# Nanobody design against a hemerythrin-like domain-containing protein

The target is a hemerythrin-like domain-containing protein from a Deltaproteobacteria bacterium.

Target sequence: MTSFDALESAHRDIVPRLQMLCDAVRDAGEKDQLVFFDEIRVRIEKAHSVDELLEPFMALSTSAFRGFAMNWESIAILDEVLETSSHISEILARGEETVH

Starting nanobody, numbered sequentially along the chain: QVQLVESGGGSVQAGGSLRLSCAASGRTSSLYTMAWFRQAPGKERENVAVIFLRTGLTYYAESVKGRFTISRDNAKNTVYLQMNSLKPEDTAVYYCAATGRYSRESPGPDEFDYWGQGTQVTVSS

Computed backbone of the complex, before any changes:
Amino acid sequence: MTSFDALESAHRDIVPRLQMLCDAVRDAGEKDQLVFFDEIRVRIEKAHSVDELLEPFMALSTSAFRGFAMNWESIAILDEVLETSSHISEILARGEETVH
Amino acid sequence: QVQLVESGGGSVQAGGSLRLSCAASGRTSSLYTMAWFRQAPGKERENVAVIFLRTGLTYYAESVKGRFTISRDNAKNTVYLQMNSLKPEDTAVYYCAATGRYSRESPGPDEFDYWGQGTQVTVSS
Repeated sequence: MTSFDALESAHRDIVPRLQMLCDAVRDAGEKDQLVFFDEIRVRIEKAHSVDELLEPFMALSTSAFRGFAMNWESIAILDEVLETSSHISEILARGEETVH
Repeated sequence: QVQLVESGGGSVQAGGSLRLSCAASGRTSSLYTMAWFRQAPGKERENVAVIFLRTGLTYYAESVKGRFTISRDNAKNTVYLQMNSLKPEDTAVYYCAATGRYSRESPGPDEFDYWGQGTQVTVSS
């Protein structure tokens, strides 16, 4: 069984993709989307424990139901973000995370 | 190997509605996205809508936003296109498409590996 560091994975894999998403929605002029995703990005970036990931991951999981009108670039990046956060959440649910 | 079969096309008056269906069979567990495209006479095939199969995210071409809805039956490998407020400009052959490849590129025809044979939609003035 390989050790898994959920916090490191969130910082390494989600934060940069959320930055890309924020850049894409900013370029599209979507201010409400930008506020929503940037707040999530900051919360994950500043997280110091796995417990601090719970609220931002839950917020991400609601994004498909918020009715955002997204262009293709933005929605393709969001799909990556959701896939990645789902993967981390699944590992955490199984208890395979390495404690810091 | 995925096979796609469209149904539900036909003729309607402007302002009317149609619902297209696309049944997928074969190795459907490998699919990431399904989409609807359309091609009018003398025009290039263009994307109408996309659905991401795991996340449920949807995307629409600007010309159909608010009028068309792409959806999926979770119990079946069937995707739908609900077309409301139809206009003569919506007249085209509608194609179902699918791919197992991820891409951030614009959803052009080259990004999709599997295609149905198409179903005609005709909207009269």

No binder here has been made or tested; all structures and binding effects are predictions.

## 1. F52W, S106L, P107T

Binder F52, in CDR2, rests against target W72, I75 and D79. In CDR3, P107 lies against W72 and S106 grazes it.

Predicted binding drops sharply, and the starting nanobody remains the working design. The variant has no reliable pose. Tryptophan may be too bulky at 52, but the CDR3 edits could also be responsible.

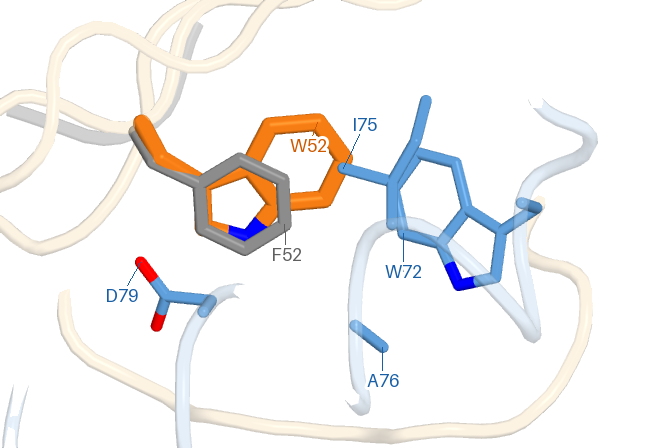
F52W near target W72, I75, A76 and D79, with the old side chain gray, the new one orange and target residues blue. Only one of the repeated predictions is pictured each time, with dashes for its possible hydrogen bonds; the text counts only contacts that most of the models share.

## 2. S29F, Y32H, G100R

Binder S29 and Y32 (CDR1) and G100 (CDR3) make no lasting contact with the target.

As a result of these edits, predicted affinity rises, and all three enter the working design. H32 hydrogen-bonds to target D79, while F29 and R100 stay out of contact. Histidine suits a carboxylate partner and may explain the gain, though no variant isolates it.

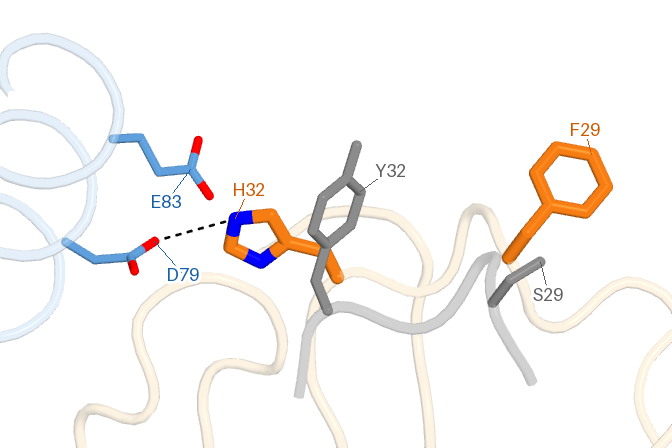
Y32H and S29F, with target D79 and E83.

## 3. F52R, S103I, P107G

Binder F52 and P107 both lean on target W72; S103 brushes W72 and A76.

With these edits, the binder is predicted to hold the target far less firmly, so they are dropped. No dependable pose emerges. Arginine puts charge against a largely nonpolar patch, and glycine may loosen CDR3.

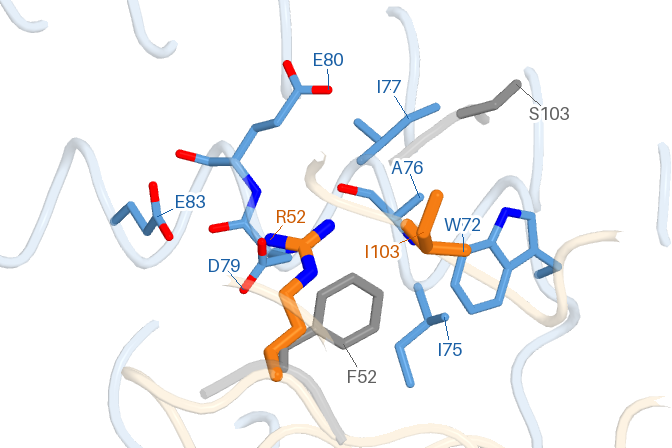
F52R and S103I, overlaid on the earlier pose, with target W72, I75, A76 and D79.

## 4. F52L, Y59E, Y102F, P107S

Binder F52, Y59 and P107 surround target W72, with Y59 also meeting N71 and I75. Y102 touches target A76 and E80 and hydrogen-bonds to the A76 backbone.

Next to the working design, this variant is predicted to bind far worse and is discarded. Its placement is uncertain. Stripping rings from around W72 plausibly removes too much nonpolar cover.

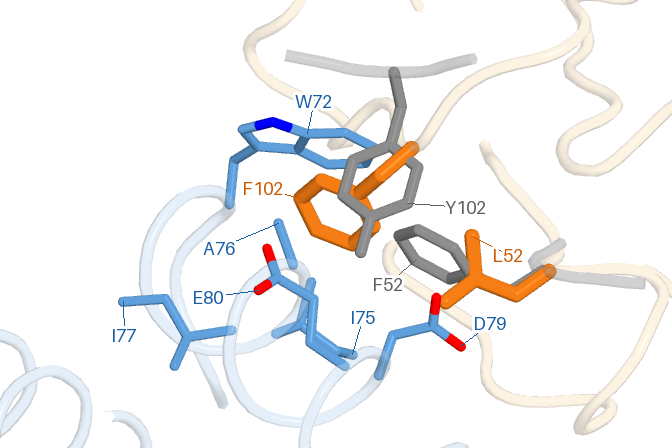
Y102F and F52L, overlaid on the earlier pose, with target W72, I75, A76 and E80.

## 5. F52Y, L57H, T58R, Y59R

Binder L57 nestles among target A64, I75, L78, D79 and L82. F52 and Y59 cover W72 and I75, and T58 skims I75.

Modelled binding goes down steeply, and the working design stands. The variant finds no convincing pose, perhaps because polar and charged groups now face a greasy surface.

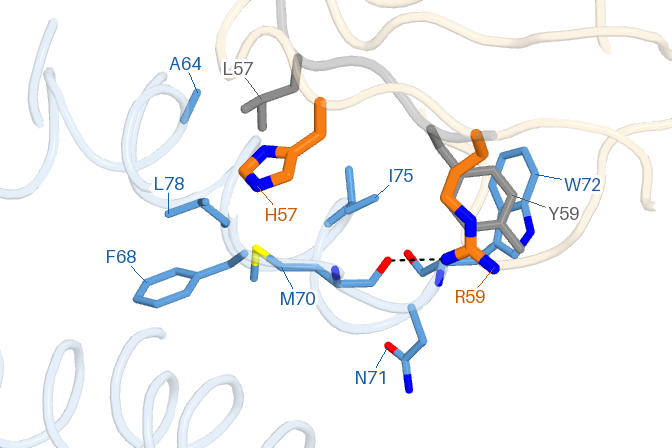
L57H and Y59R, with target A64, W72, I75 and L78.

## 6. F52L, R54Q, Y102I, R104Y

Binder R104 forms a salt bridge with target E80 and lies along M20 and I77, close to the like-charged R17. R54 touches target E83, Y102 meets A76 and E80, and F52 covers W72, I75 and D79.

Much of the predicted affinity is lost, and the edits are set aside. Without a trustworthy pose, the missing ring at 52 and the missing positive charges are all possible causes.

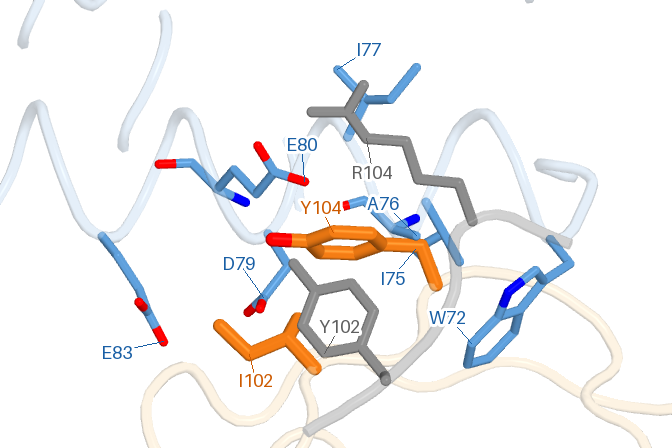
R104Y and Y102I, overlaid on the earlier pose, with target A76, I77 and E80.

## 7. V50I, Y102L, R104A

Binder V50 touches target W72, Y102 sits on A76 and E80, and R104 pairs with E80.

With these edits, the modelled binder holds about as firmly, and the working design is unchanged. I50 still meets W72, L102 has no steady partner, and A104 only grazes W72. Binder E105 loses its backbone hydrogen bond to W72. The salt bridge seems dispensable, possibly because removing arginine also relieves repulsion from target R17.

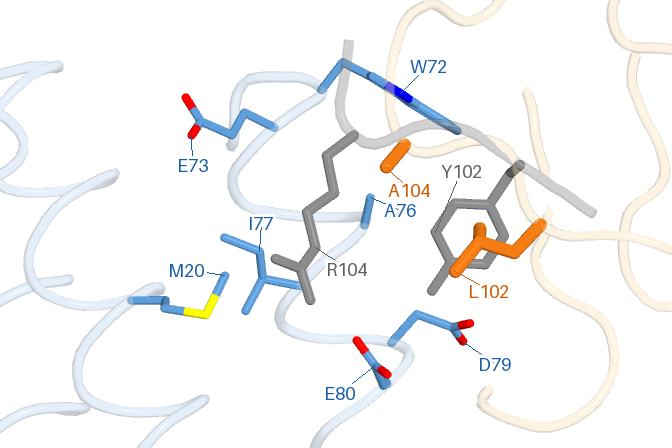
R104A and Y102L, with target M20, W72, A76, I77 and E80.

## 8. F52Y, Y102F, E105V

Binder F52 contacts target W72, I75 and D79. Y102 hydrogen-bonds to the backbone of target A76, and E105 bonds through its own backbone to W72.

Against the working design, this variant is predicted to bind far worse and is not kept. Y52 retains W72 and D79 but loses I75. F102 keeps its packing without the hydrogen bond, V105 preserves the backbone bond, and binder R104 gains contact with A76. Since variant 7 tolerates losing Y102, a poorly accommodated hydroxyl at 52 is a reasonable suspect, although E105V may contribute.

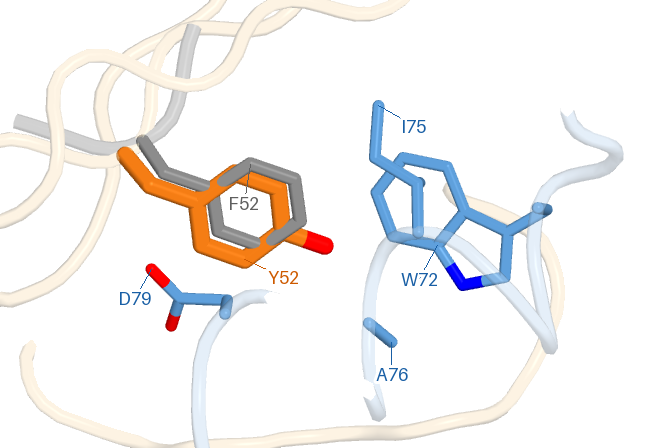
F52Y, with target W72, I75, A76 and D79.

## 9. V50E, R54P, R104I, E105W

Binder V50 and the E105 backbone engage target W72, R54 touches E83, and R104 bridges to E80.

Predicted binding falls heavily, so nothing carries forward. The pose is unresolved. Glutamate may be costly to bury beside W72, and proline could distort CDR2.

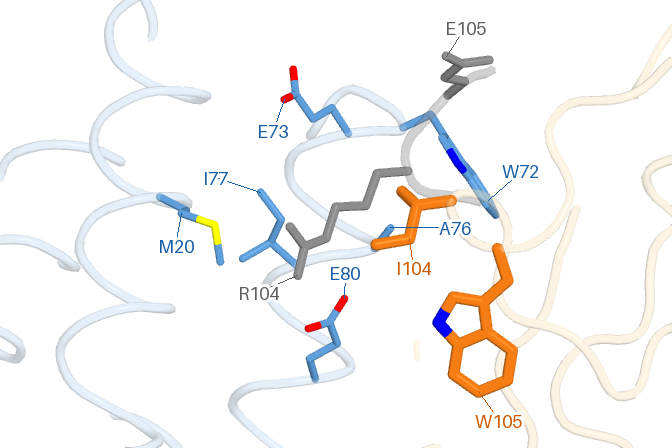
R104I and E105W, overlaid on the earlier pose, with target M20, W72, I77 and E80.

## 10. H32Y, F52L, Y59N, S106H

Binder H32 hydrogen-bonds to target D79. F52 and Y59 flank W72 and I75, while S106 scarcely reaches W72.

These edits cost a great deal of predicted affinity and are dropped. No reliable pose remains. The starting nanobody binds in the model with Y32, so losing both CDR2 rings seems the likelier cause.

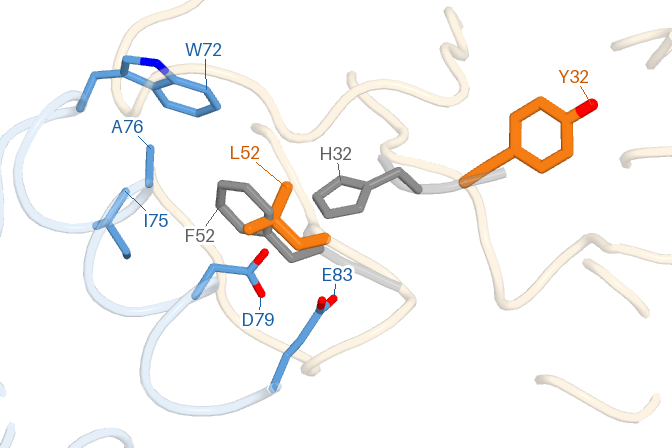
F52L and H32Y, overlaid on the earlier pose, with target W72, I75 and D79.

## 11. Y102V

Binder Y102 lies against target A76 and E80, hydrogen-bonding to the A76 backbone.

With Y102V, the binder is predicted to hold the target more firmly, and the edit joins the working design. Valine gives up those contacts and settles against W72. A compact, branched side chain may fit beside the indole better than tyrosine or the leucine of variant 7.

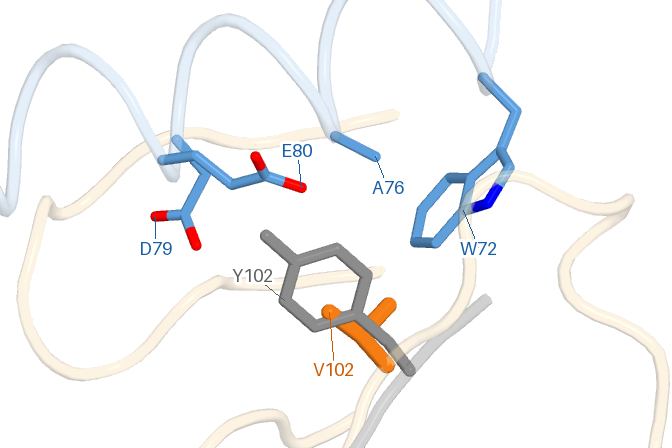
Y102V, with target W72, A76, D79 and E80.

## 12. R101S, D110E, E111K

Binder R101, D110 and E111, all in CDR3, have no steady target partners.

This variant is predicted to bind about as well as the working design, which stays. The new residues also remain out of contact, probably explaining why their charges matter little. Elsewhere, binder H32 gains a hydrogen bond to target E83, and binder T55 stops packing against D79.

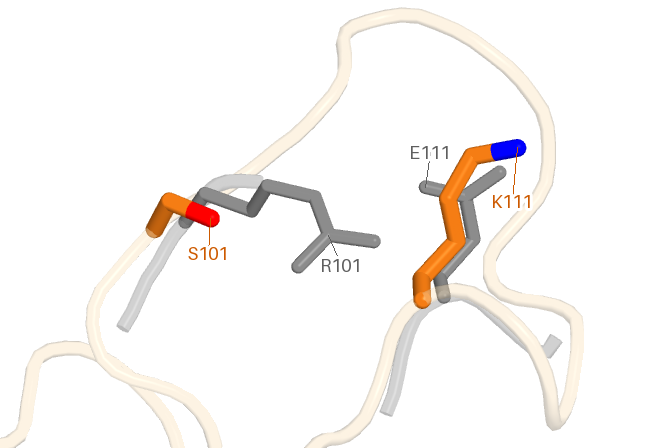
R101S and E111K, with no target residue near enough to draw.

## 13. F52L, Y59F, V102G, S103L

Binder F52, Y59 and V102 all press on target W72, and the S103 backbone hydrogen-bonds to it.

Computed binding goes down sharply, and the edits are discarded. The variant cannot be placed with confidence. Shrinking both 52 and 102 may leave gaps around W72.

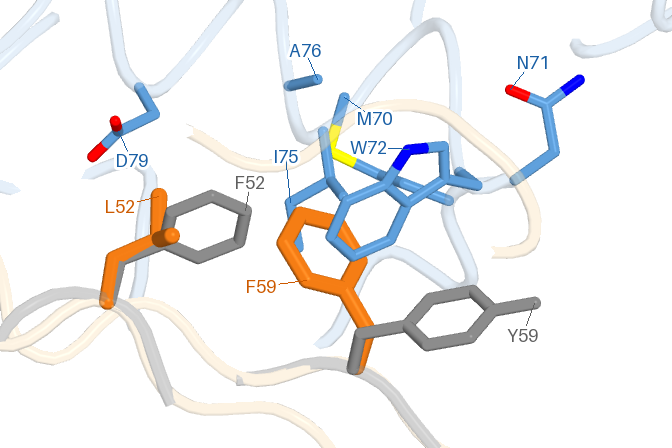
F52L and Y59F, overlaid on the earlier pose, with target N71, W72, I75 and D79.

## 14. F52Y, S106G, P107A

Binder F52 and P107 sit against target W72, which S106 touches only lightly.

The result is a large loss of predicted affinity, leaving the working design in place. There is no credible pose. The hydroxyl at 52 is again suspect, as is a more flexible CDR3.

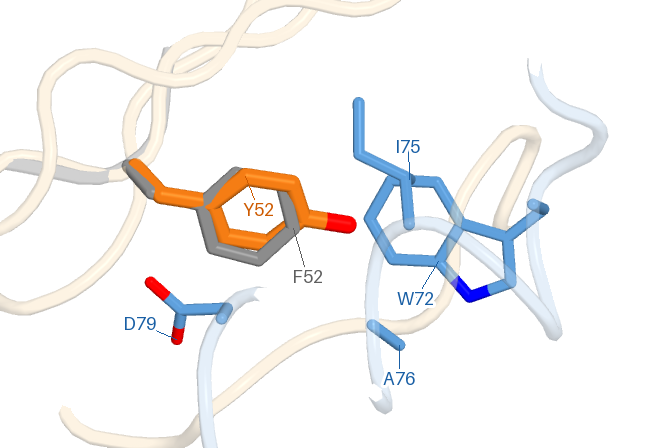
F52Y, overlaid on the earlier pose, with target W72, I75, A76 and D79.

## 15. S106Y

Binder S106 makes only glancing contact with target W72.

With S106Y, the binder is expected to hold about as firmly, and serine stays. Y106 lies against W72, and a backbone hydrogen bond to W72 shifts from binder S103 to R104. The position apparently has room for a ring but gains little from it.

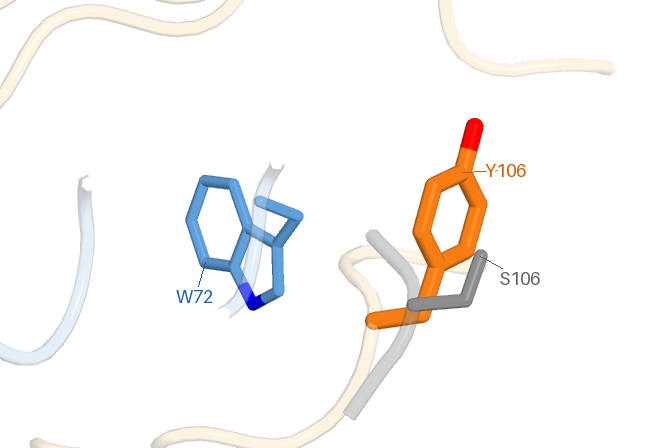
S106Y, with target W72.

## 16. T33A, T58L, S106N, D110E

Binder T58 skims target I75 and S106 skims W72. T33 and D110 have no lasting contacts.

Next to the working design, this variant is predicted to bind better, and all four edits are adopted. L58 and N106 remain marginal, while A33 and E110 stay out of contact. The contacts do not explain the gain, and no single edit can be credited.

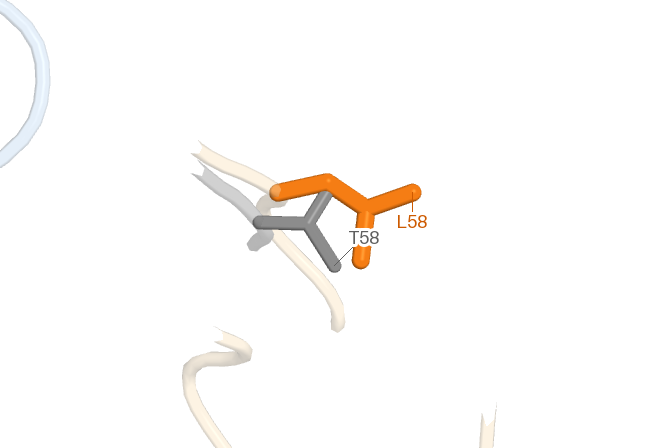
T58L, with no target residue near enough to draw.

## 17. F52I, Y59I, R104W

Binder F52 and Y59 cover target W72 and I75. R104 pairs with target E80 and rests on M20 and I77.

Predicted binding drops steeply, and the edits are not kept. No dependable pose is found. Isoleucine is nonpolar but may not replace a flat ring beside W72, and tryptophan could crowd position 104.

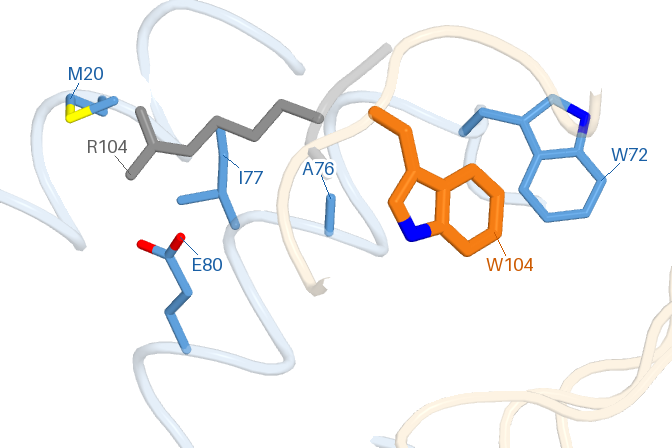
R104W, with target M20, W72, A76, I77 and E80.

## The final design

Variant 16 is the best overall, carrying S29F, Y32H, T33A, T58L, G100R, Y102V, S106N and D110E. It is predicted to bind far better than the starting nanobody, with a confidently modelled interface.

Final sequence: QVQLVESGGGSVQAGGSLRLSCAASGRTFSLHAMAWFRQAPGKERENVAVIFLRTGLLYYAESVKGRFTISRDNAKNTVYLQMNSLKPEDTAVYYCAATRRVSRENPGPEEFDYWGQGTQVTVSS

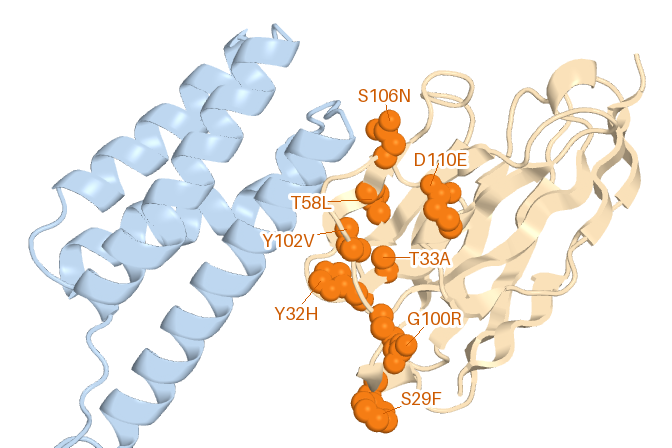
The final complex, with the target pale blue, the binder pale orange and side chains that differ from the start as orange spheres.

## What this target wants

The predictions favor a close, nonpolar enclosure for target W72, supplied by binder V50, F52, Y59, V102 and P107, with backbone hydrogen bonds from S103 and E105. Valine at 102 is the only improvement shown in isolation. Binder L57 covers the neighboring patch around target I75, L78 and L82, while the polar H32 and T55 hydrogen-bond to target D79.

There is more latitude at binder 101, 106, 110 and 111, and the salt bridge from R104 to target E80 appears optional.

The predictions argue against replacing binder F52, even with tyrosine: every such variant fares far worse, though each carries other edits. With the same caveat, they disfavor replacing Y59 or P107, or putting charged or polar side chains at 50 and 57.